User: How can a nanobody grip a surface where aromatic and aliphatic side chains lie among charged ones? The target is a pyrin domain-containing protein from Carangaria.

Target sequence: MQVSHLLLETLEELVDDDFRTFKWYLATDVLDGCRPIPKSRLDKASRTETVTKMIASYCHEPAVKVTVEILKSMNFNDDAEKLKNRYAENT

Starting nanobody: QVQLQESGGGLVQAGGSLRLSCAASGSILRILATGWYRQAPGKLRELVAAIDYYGDTRYADSVKGRFTISRDNAKNTVYLQMNSLKAEDTAVYYCNALIRTGYLGSSYWGQGTQVTVSS

Reply: It has to cover the greasy parts without leaving buried charges unpaired. All structures and outcomes here are model predictions, not laboratory measurements. Numbering runs sequentially along each chain, with no antibody scheme.

User: The first round is p.Ile51Leu/p.Ser107Trp. Binder Ile51 grazes target Trp24, while Ser107, in CDR3, hydrogen-bonds to target Glu69 and Ser73 and rests against Lys72. What's the likely effect?

Reply: Likely a large loss in binding, with no reliable pose. Tryptophan may be too bulky there, though either substitution could be responsible.

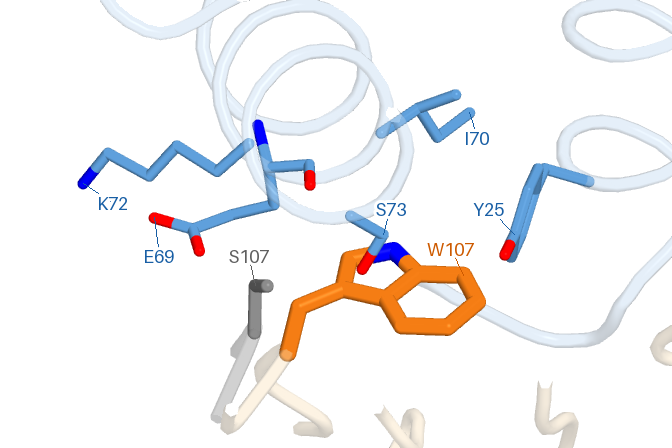
Binder p.Ser107Trp overlaid on the earlier pose near Glu69, Lys72 and Ser73, with the old side chain gray, the new one orange and target residues blue. Each close-up shows one of several predicted models, with close polar atoms joined by dashes; the text follows the consensus of the predictions, so the two can differ.

User: Binder Arg58, in CDR2, pairs with target Asp17 and lies against Arg20, Thr21 and Trp24. Arg100, in CDR3, pairs with target Asp29 and Asp32. With p.Arg58Ser/p.Arg100Lys, is the complex more or less stable?

Reply: Much less stable, by prediction, and no convincing pose emerges. Serine cannot reach as far and lysine offers fewer hydrogen bonds, so both sets of salt bridges may suffer.

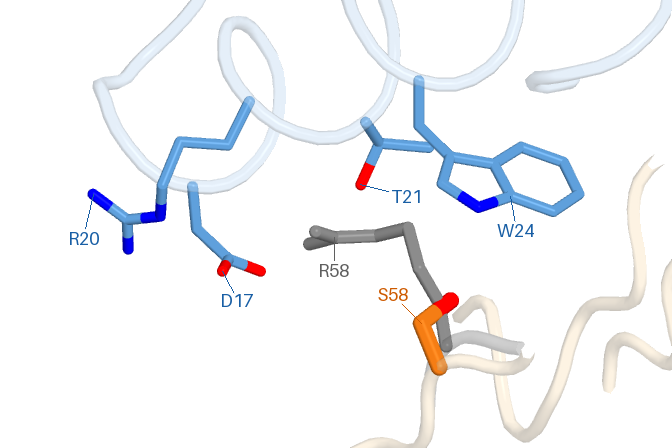
Binder p.Arg58Ser overlaid on the earlier pose near target Asp17, Arg20, Thr21 and Trp24.

User: True or false: with p.Arg58Tyr alone, replacing that partner of target Asp17, predicted binding falls below the starting design's.

Reply: True, it is predicted to bind less well. Tyrosine only brushes target Arg20, Thr21 and Trp24, apparently giving up the salt bridge without gaining useful packing.

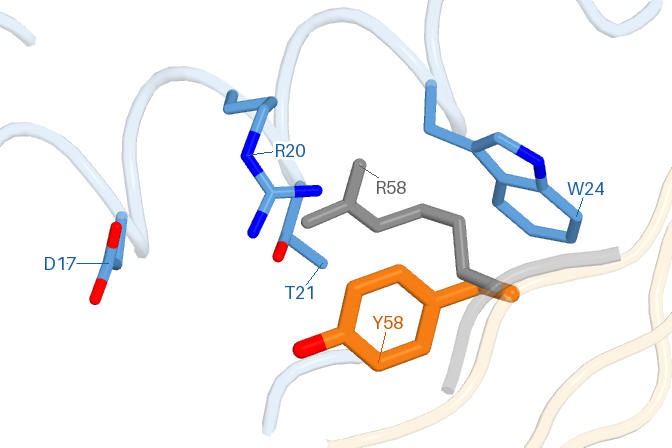
Binder p.Arg58Tyr beside target Asp17, Arg20, Thr21 and Trp24.

User: Binder Asp52, in CDR2, sits against target Trp24 and pairs with Lys39. Your verdict on p.Asp52Asn: tighter, looser or the same?

Reply: Tighter, as modelled, making this the best design so far. Asparagine contacts target Trp24 and Thr28, although both this position and binder Asp56 lose their salt bridges to Lys39. A neutral amide is probably cheaper to bury beside the indole ring than a carboxylate.

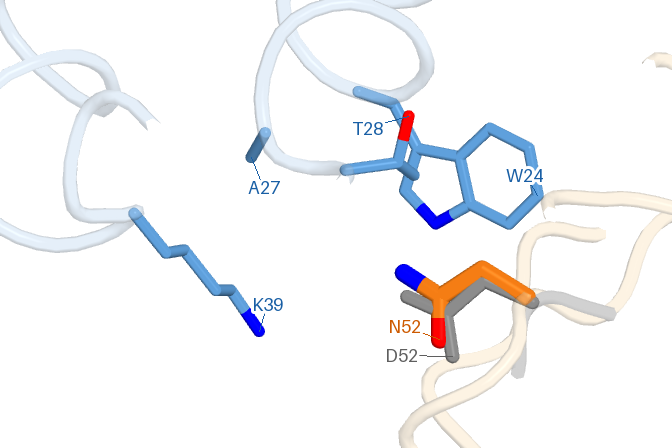
Binder p.Asp52Asn among target Trp24, Ala27, Thr28 and Lys39.

User: Building on that, what's the likely effect of p.Ala97Tyr/p.Gly105Phe in CDR3? Ala97 skims target Ser73, and Gly105 shares a backbone hydrogen bond with target Val30.

Reply: Likely a large loss in binding. Phe105 reaches target Val30, Val66, Glu69 and Ile70, but the backbone bond disappears, and Tyr97 finds no lasting partner. One or both rings may distort the loop, since binder Arg100 also loses its salt bridge to target Asp32.

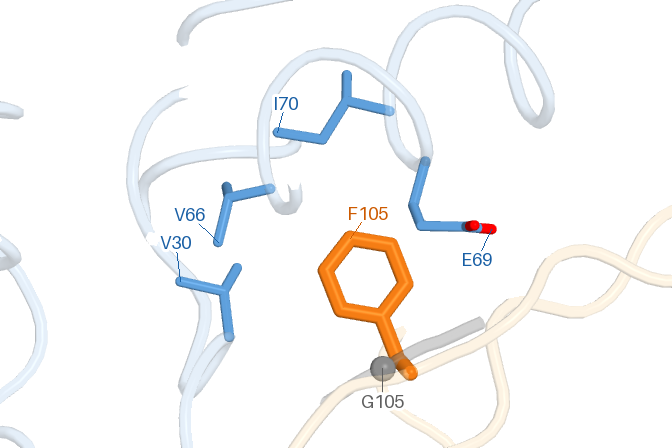
Binder p.Gly105Phe among target Val30, Val66, Glu69 and Ile70.

User: Also in CDR3, Asn96 hydrogen-bonds to target Ser73, while Tyr103 touches target Leu31 and bonds to Asp32 backbone to backbone. Does p.Asn96Arg/p.Tyr103Asn make the complex more or less stable?

Reply: Far less stable, in the model. Arg96 bonds to the backbone of target Lys72 instead, and Asn103 keeps its backbone bond but leaves Leu31. Binder Tyr37 also loses its hydrogen bond to target Tyr25. Crowding and lost packing could both contribute.

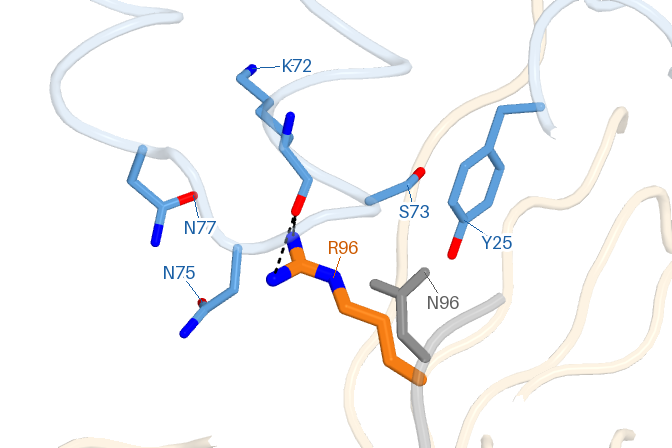
Binder p.Asn96Arg near target Tyr25, Lys72, Ser73 and Asn75.

User: True or false: p.Ser107Ala, removing the hydroxyl that bonds to target Ser73, weakens predicted binding.

Reply: False; it is predicted to bind about as well, and serine stays. Alanine keeps the backbone bond to target Glu69 and the packing on Lys72 and Ser73. The hydrogen bonds to Ser73 vanish, including binder Asn96's, so a compact fit seems to matter more than those bonds.

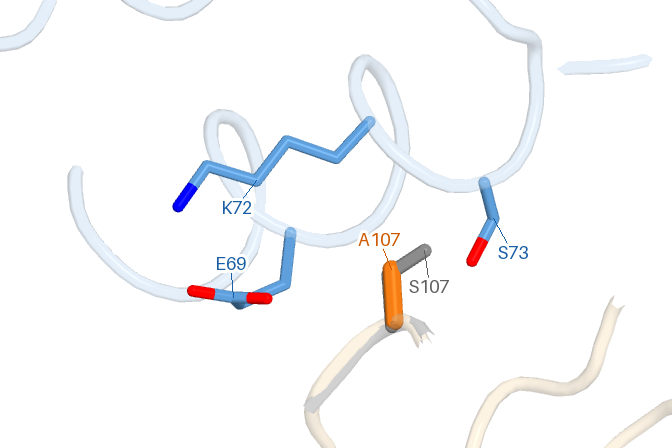
Binder p.Ser107Ala beside target Glu69, Lys72 and Ser73.

User: Binder Ala33, in CDR1, nestles against target Trp24 and Tyr25. Is p.Ala33Trp tighter, looser or the same?

Reply: Much looser, by prediction, with no dependable pose. The two target rings probably leave room for a methyl group but not an indole.

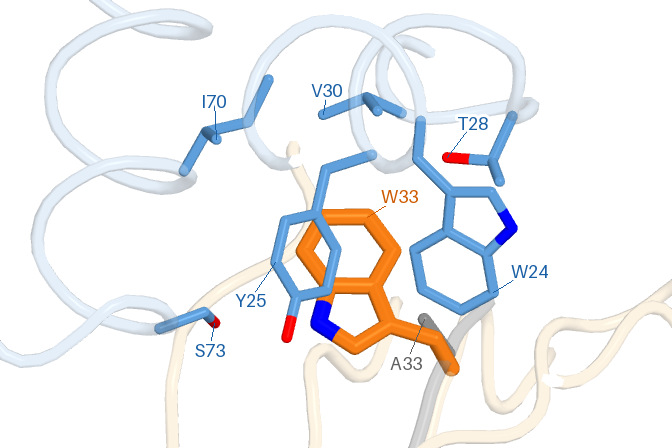
Binder p.Ala33Trp near target Trp24, Tyr25, Thr28 and Val30.

User: What's the likely effect of p.Ser107Asp, where the binder's serine meets target Glu69, Lys72 and Ser73?

Reply: Likely a large loss in binding, and the model settles on no pose. Since alanine is tolerated, the missing hydroxyl is an unlikely cause. A larger, charged group close to target Glu69 is the more plausible one.

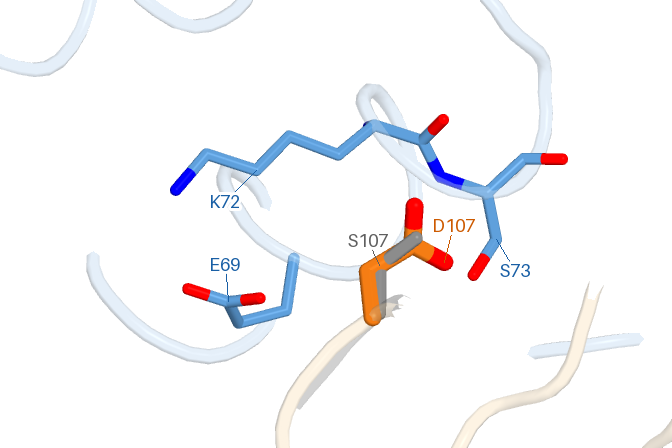
Binder p.Ser107Asp overlaid on the earlier pose near target Glu69, Lys72 and Ser73.

User: Binder Leu32, in CDR1, leans on target Asp29 and Val30. Is the complex more or less stable with p.Leu32His?

Reply: Less stable, as computed. Histidine keeps both contacts and adds a hydrogen bond to the backbone of target Asp29, so the contacts alone don't explain it. Perhaps Val30 prefers a greasier neighbour.

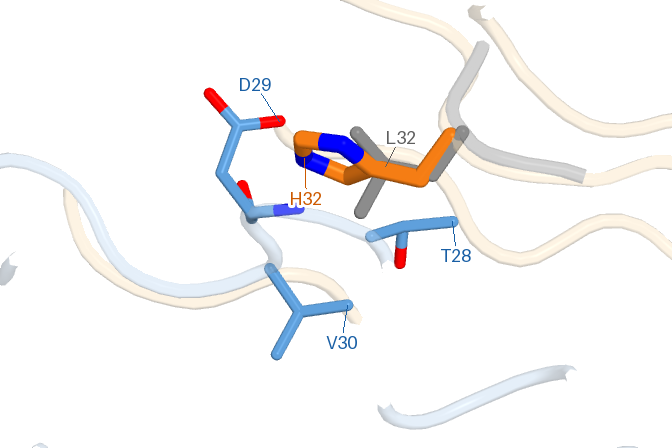
Binder p.Leu32His beside target Thr28, Asp29 and Val30.

User: In CDR2, Ala50 touches target Trp24, and Arg58 still pairs with target Asp17. True or false: p.Ala50Met/p.Arg58Ser is predicted to bind less well than the best design so far.

Reply: True, predicted binding drops. Met50 spreads across target Thr21, Trp24 and Tyr25, but Ser58 makes no steady contact, and binder Asn52 leaves target Thr28. The losses seem to outweigh the added packing, though methionine's own effect is unresolved.

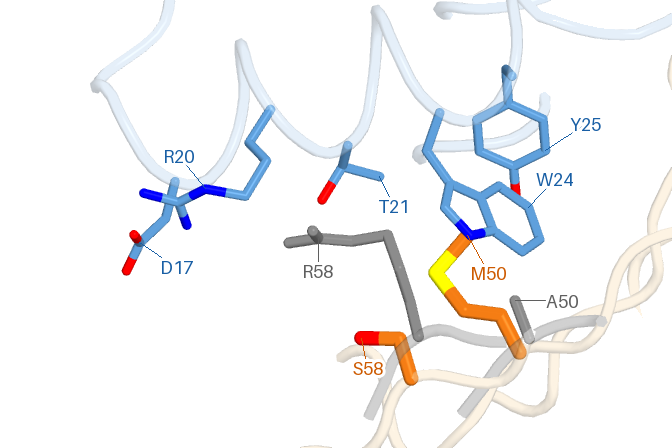
Binder p.Ala50Met/p.Arg58Ser near target Asp17, Thr21, Trp24 and Tyr25.

User: And your verdict on p.Leu32Gln/p.Ala50Tyr? Leu32 covers target Asp29 and Val30, and Ala50 meets target Trp24.

Reply: Far looser, in the prediction, without a credible pose. Glutamine makes a greasy contact polar, and tyrosine may collide with target Trp24. Either could account for it.

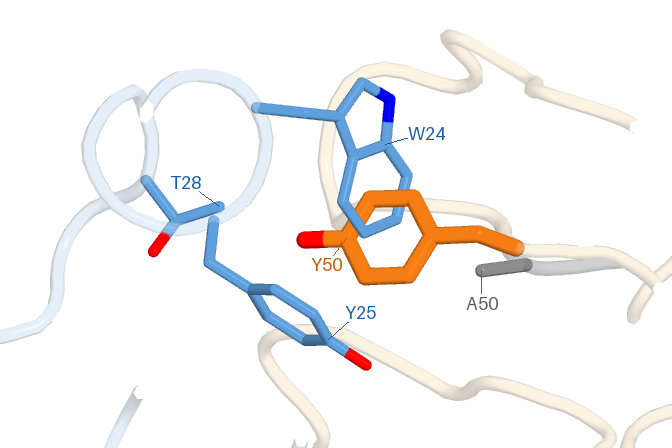
Binder p.Ala50Tyr overlaid on the earlier pose near target Trp24, Tyr25 and Thr28.

User: What's the likely effect of p.Arg58Gly, removing the side chain that spans target Asp17, Arg20, Thr21 and Trp24?

Reply: Likely a loss in binding. Glycine holds no steady contact, and binder Tyr37 loses its bond to target Tyr25. With nothing replacing arginine's contacts, the nanobody may sit less snugly.

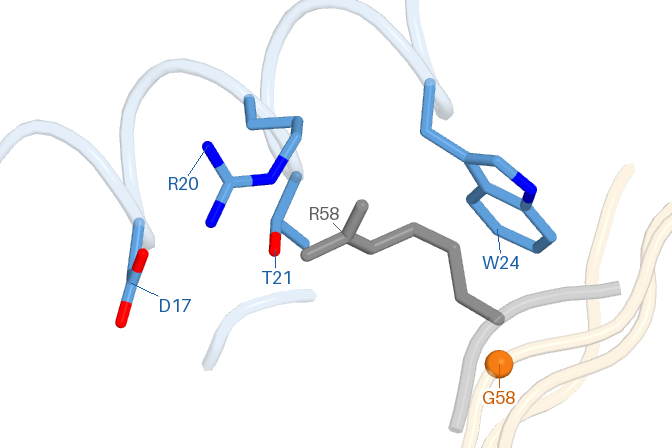
Binder p.Arg58Gly near target Asp17, Arg20, Thr21 and Trp24.

User: Arg58 pairs with target Asp17 but also lies near the like-charged Arg20. Ser106, in CDR3, hardly reaches target Glu69. Is the complex more or less stable with p.Arg58Ile/p.Ser106Arg?

Reply: More stable, by prediction, and it becomes the best design so far. Ile58 packs against target Trp24, and Arg106 forms a salt bridge with Glu69. Isoleucine may offset the lost Asp17 pairing by keeping hydrophobic contact without repelling Arg20, or Arg106 may supply the whole gain. Neither appears alone.

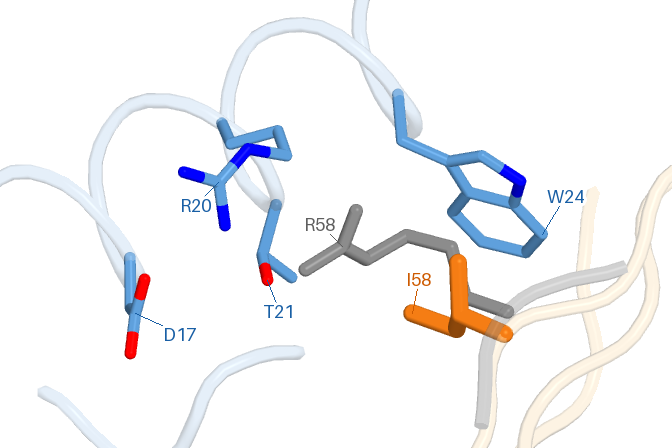
Binder p.Arg58Ile beside target Asp17, Arg20, Thr21 and Trp24.

User: In that design, CDR2's Tyr54 brushes target Ala27, Thr28 and Pro36, and CDR3's Gly102 grazes target Asp32. True or false: p.Tyr54Glu/p.Gly102Pro lowers predicted binding.

Reply: True, it is predicted to bind far less well. Glu54 has no lasting contact, and Pro102 still only grazes Asp32. Binder Leu32 leaves target Val30, and Asp61 ends up near the like-charged target Asp17. The added charge or the stiffened loop may shift the whole binder.

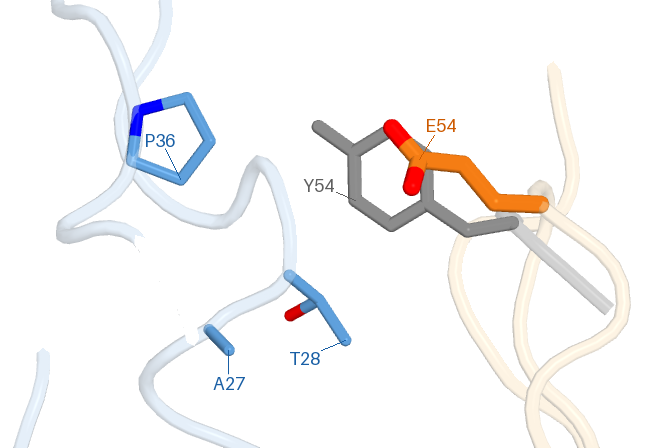
Binder p.Tyr54Glu near target Ala27, Thr28 and Pro36.

User: Binder Ala97 makes only glancing contact with target Ser73. Is p.Ala97Pro tighter, looser or the same?

Reply: Much looser, as modelled. Proline makes no steady contact, and hydrogen bonds from binder Tyr37 to target Tyr25 and from Asn96 to target Ser73 disappear. Lacking a backbone NH, it probably disturbs the strand leading into CDR3.

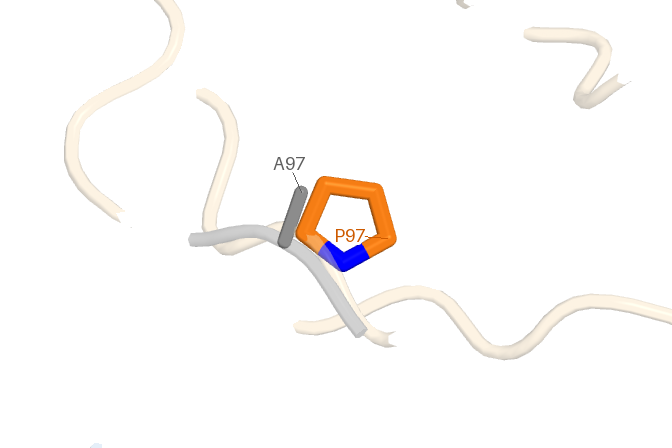
Binder p.Ala97Pro, with no target residue close enough to be drawn.

User: In CDR3, Leu98 rests on target Glu69, and Leu104 on target Leu31, Lys65, Val66 and Glu69. What's the likely effect of p.Leu98Ile/p.Leu104Asn?

Reply: Likely a large loss in binding. Ile98 shifts to target Tyr25, Val30 and Ser73, while Asn104 retains only Leu31. Binder Arg30 and Arg100 lose their salt bridges to target Asp29 and Asp32. Asparagine probably suits this greasy patch poorly, though isoleucine's branching may also reshape the loop.

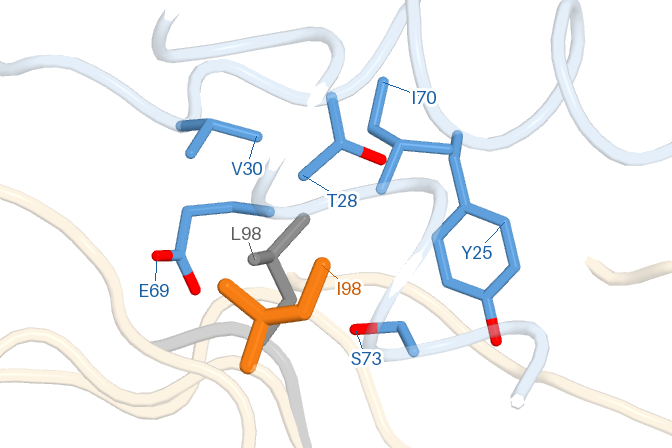
Binder p.Leu98Ile among target Tyr25, Val30, Glu69 and Ser73.

User: Which design comes out best, and what does this target want?

Reply: The best carries p.Asp52Asn/p.Arg58Ile/p.Ser106Arg. It has a confidently modelled interface and is predicted to bind far better than the start.

Final sequence: QVQLQESGGGLVQAGGSLRLSCAASGSILRILATGWYRQAPGKLRELVAAINYYGDTIYADSVKGRFTISRDNAKNTVYLQMNSLKAEDTAVYYCNALIRTGYLGRSYWGQGTQVTVSS

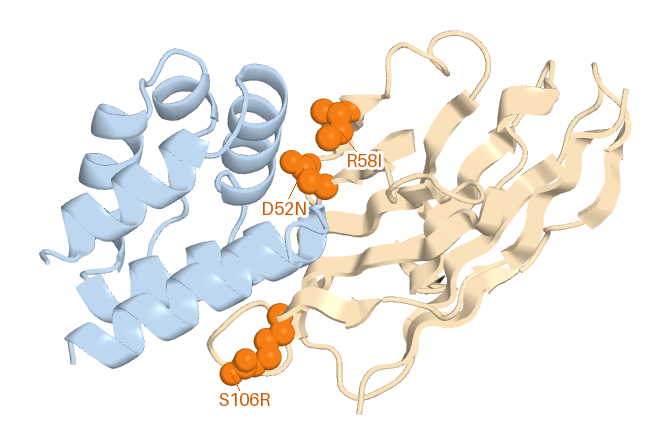
The whole final complex, with the target pale blue, the binder pale orange and the side chains that differ from the start as orange spheres.

The predictions favor neutral, modestly sized side chains around target Trp24: binder Ala33, Ala50, Asn52 and, in combination with Arg106, Ile58. They favor leucines at binder positions 32 and 104, covering target Val30, Leu31 and Val66, and arginines at 30, 100 and 106, facing target Asp29, Asp32 and Glu69. Binder Tyr37, Asn96 and Trp109 hold the area around target Ser73, while Tyr103 and Gly105 provide backbone hydrogen bonds. Position 107 does best small and uncharged, as serine or alanine.

They disfavor tryptophan at binder position 33, aspartate at 107, proline at 97, histidine at 32, and tyrosine or glycine at 58. Evidence against the other bulky or polar replacements comes from paired substitutions and is less certain. Throughout, fit appears to matter more than simply adding contacts.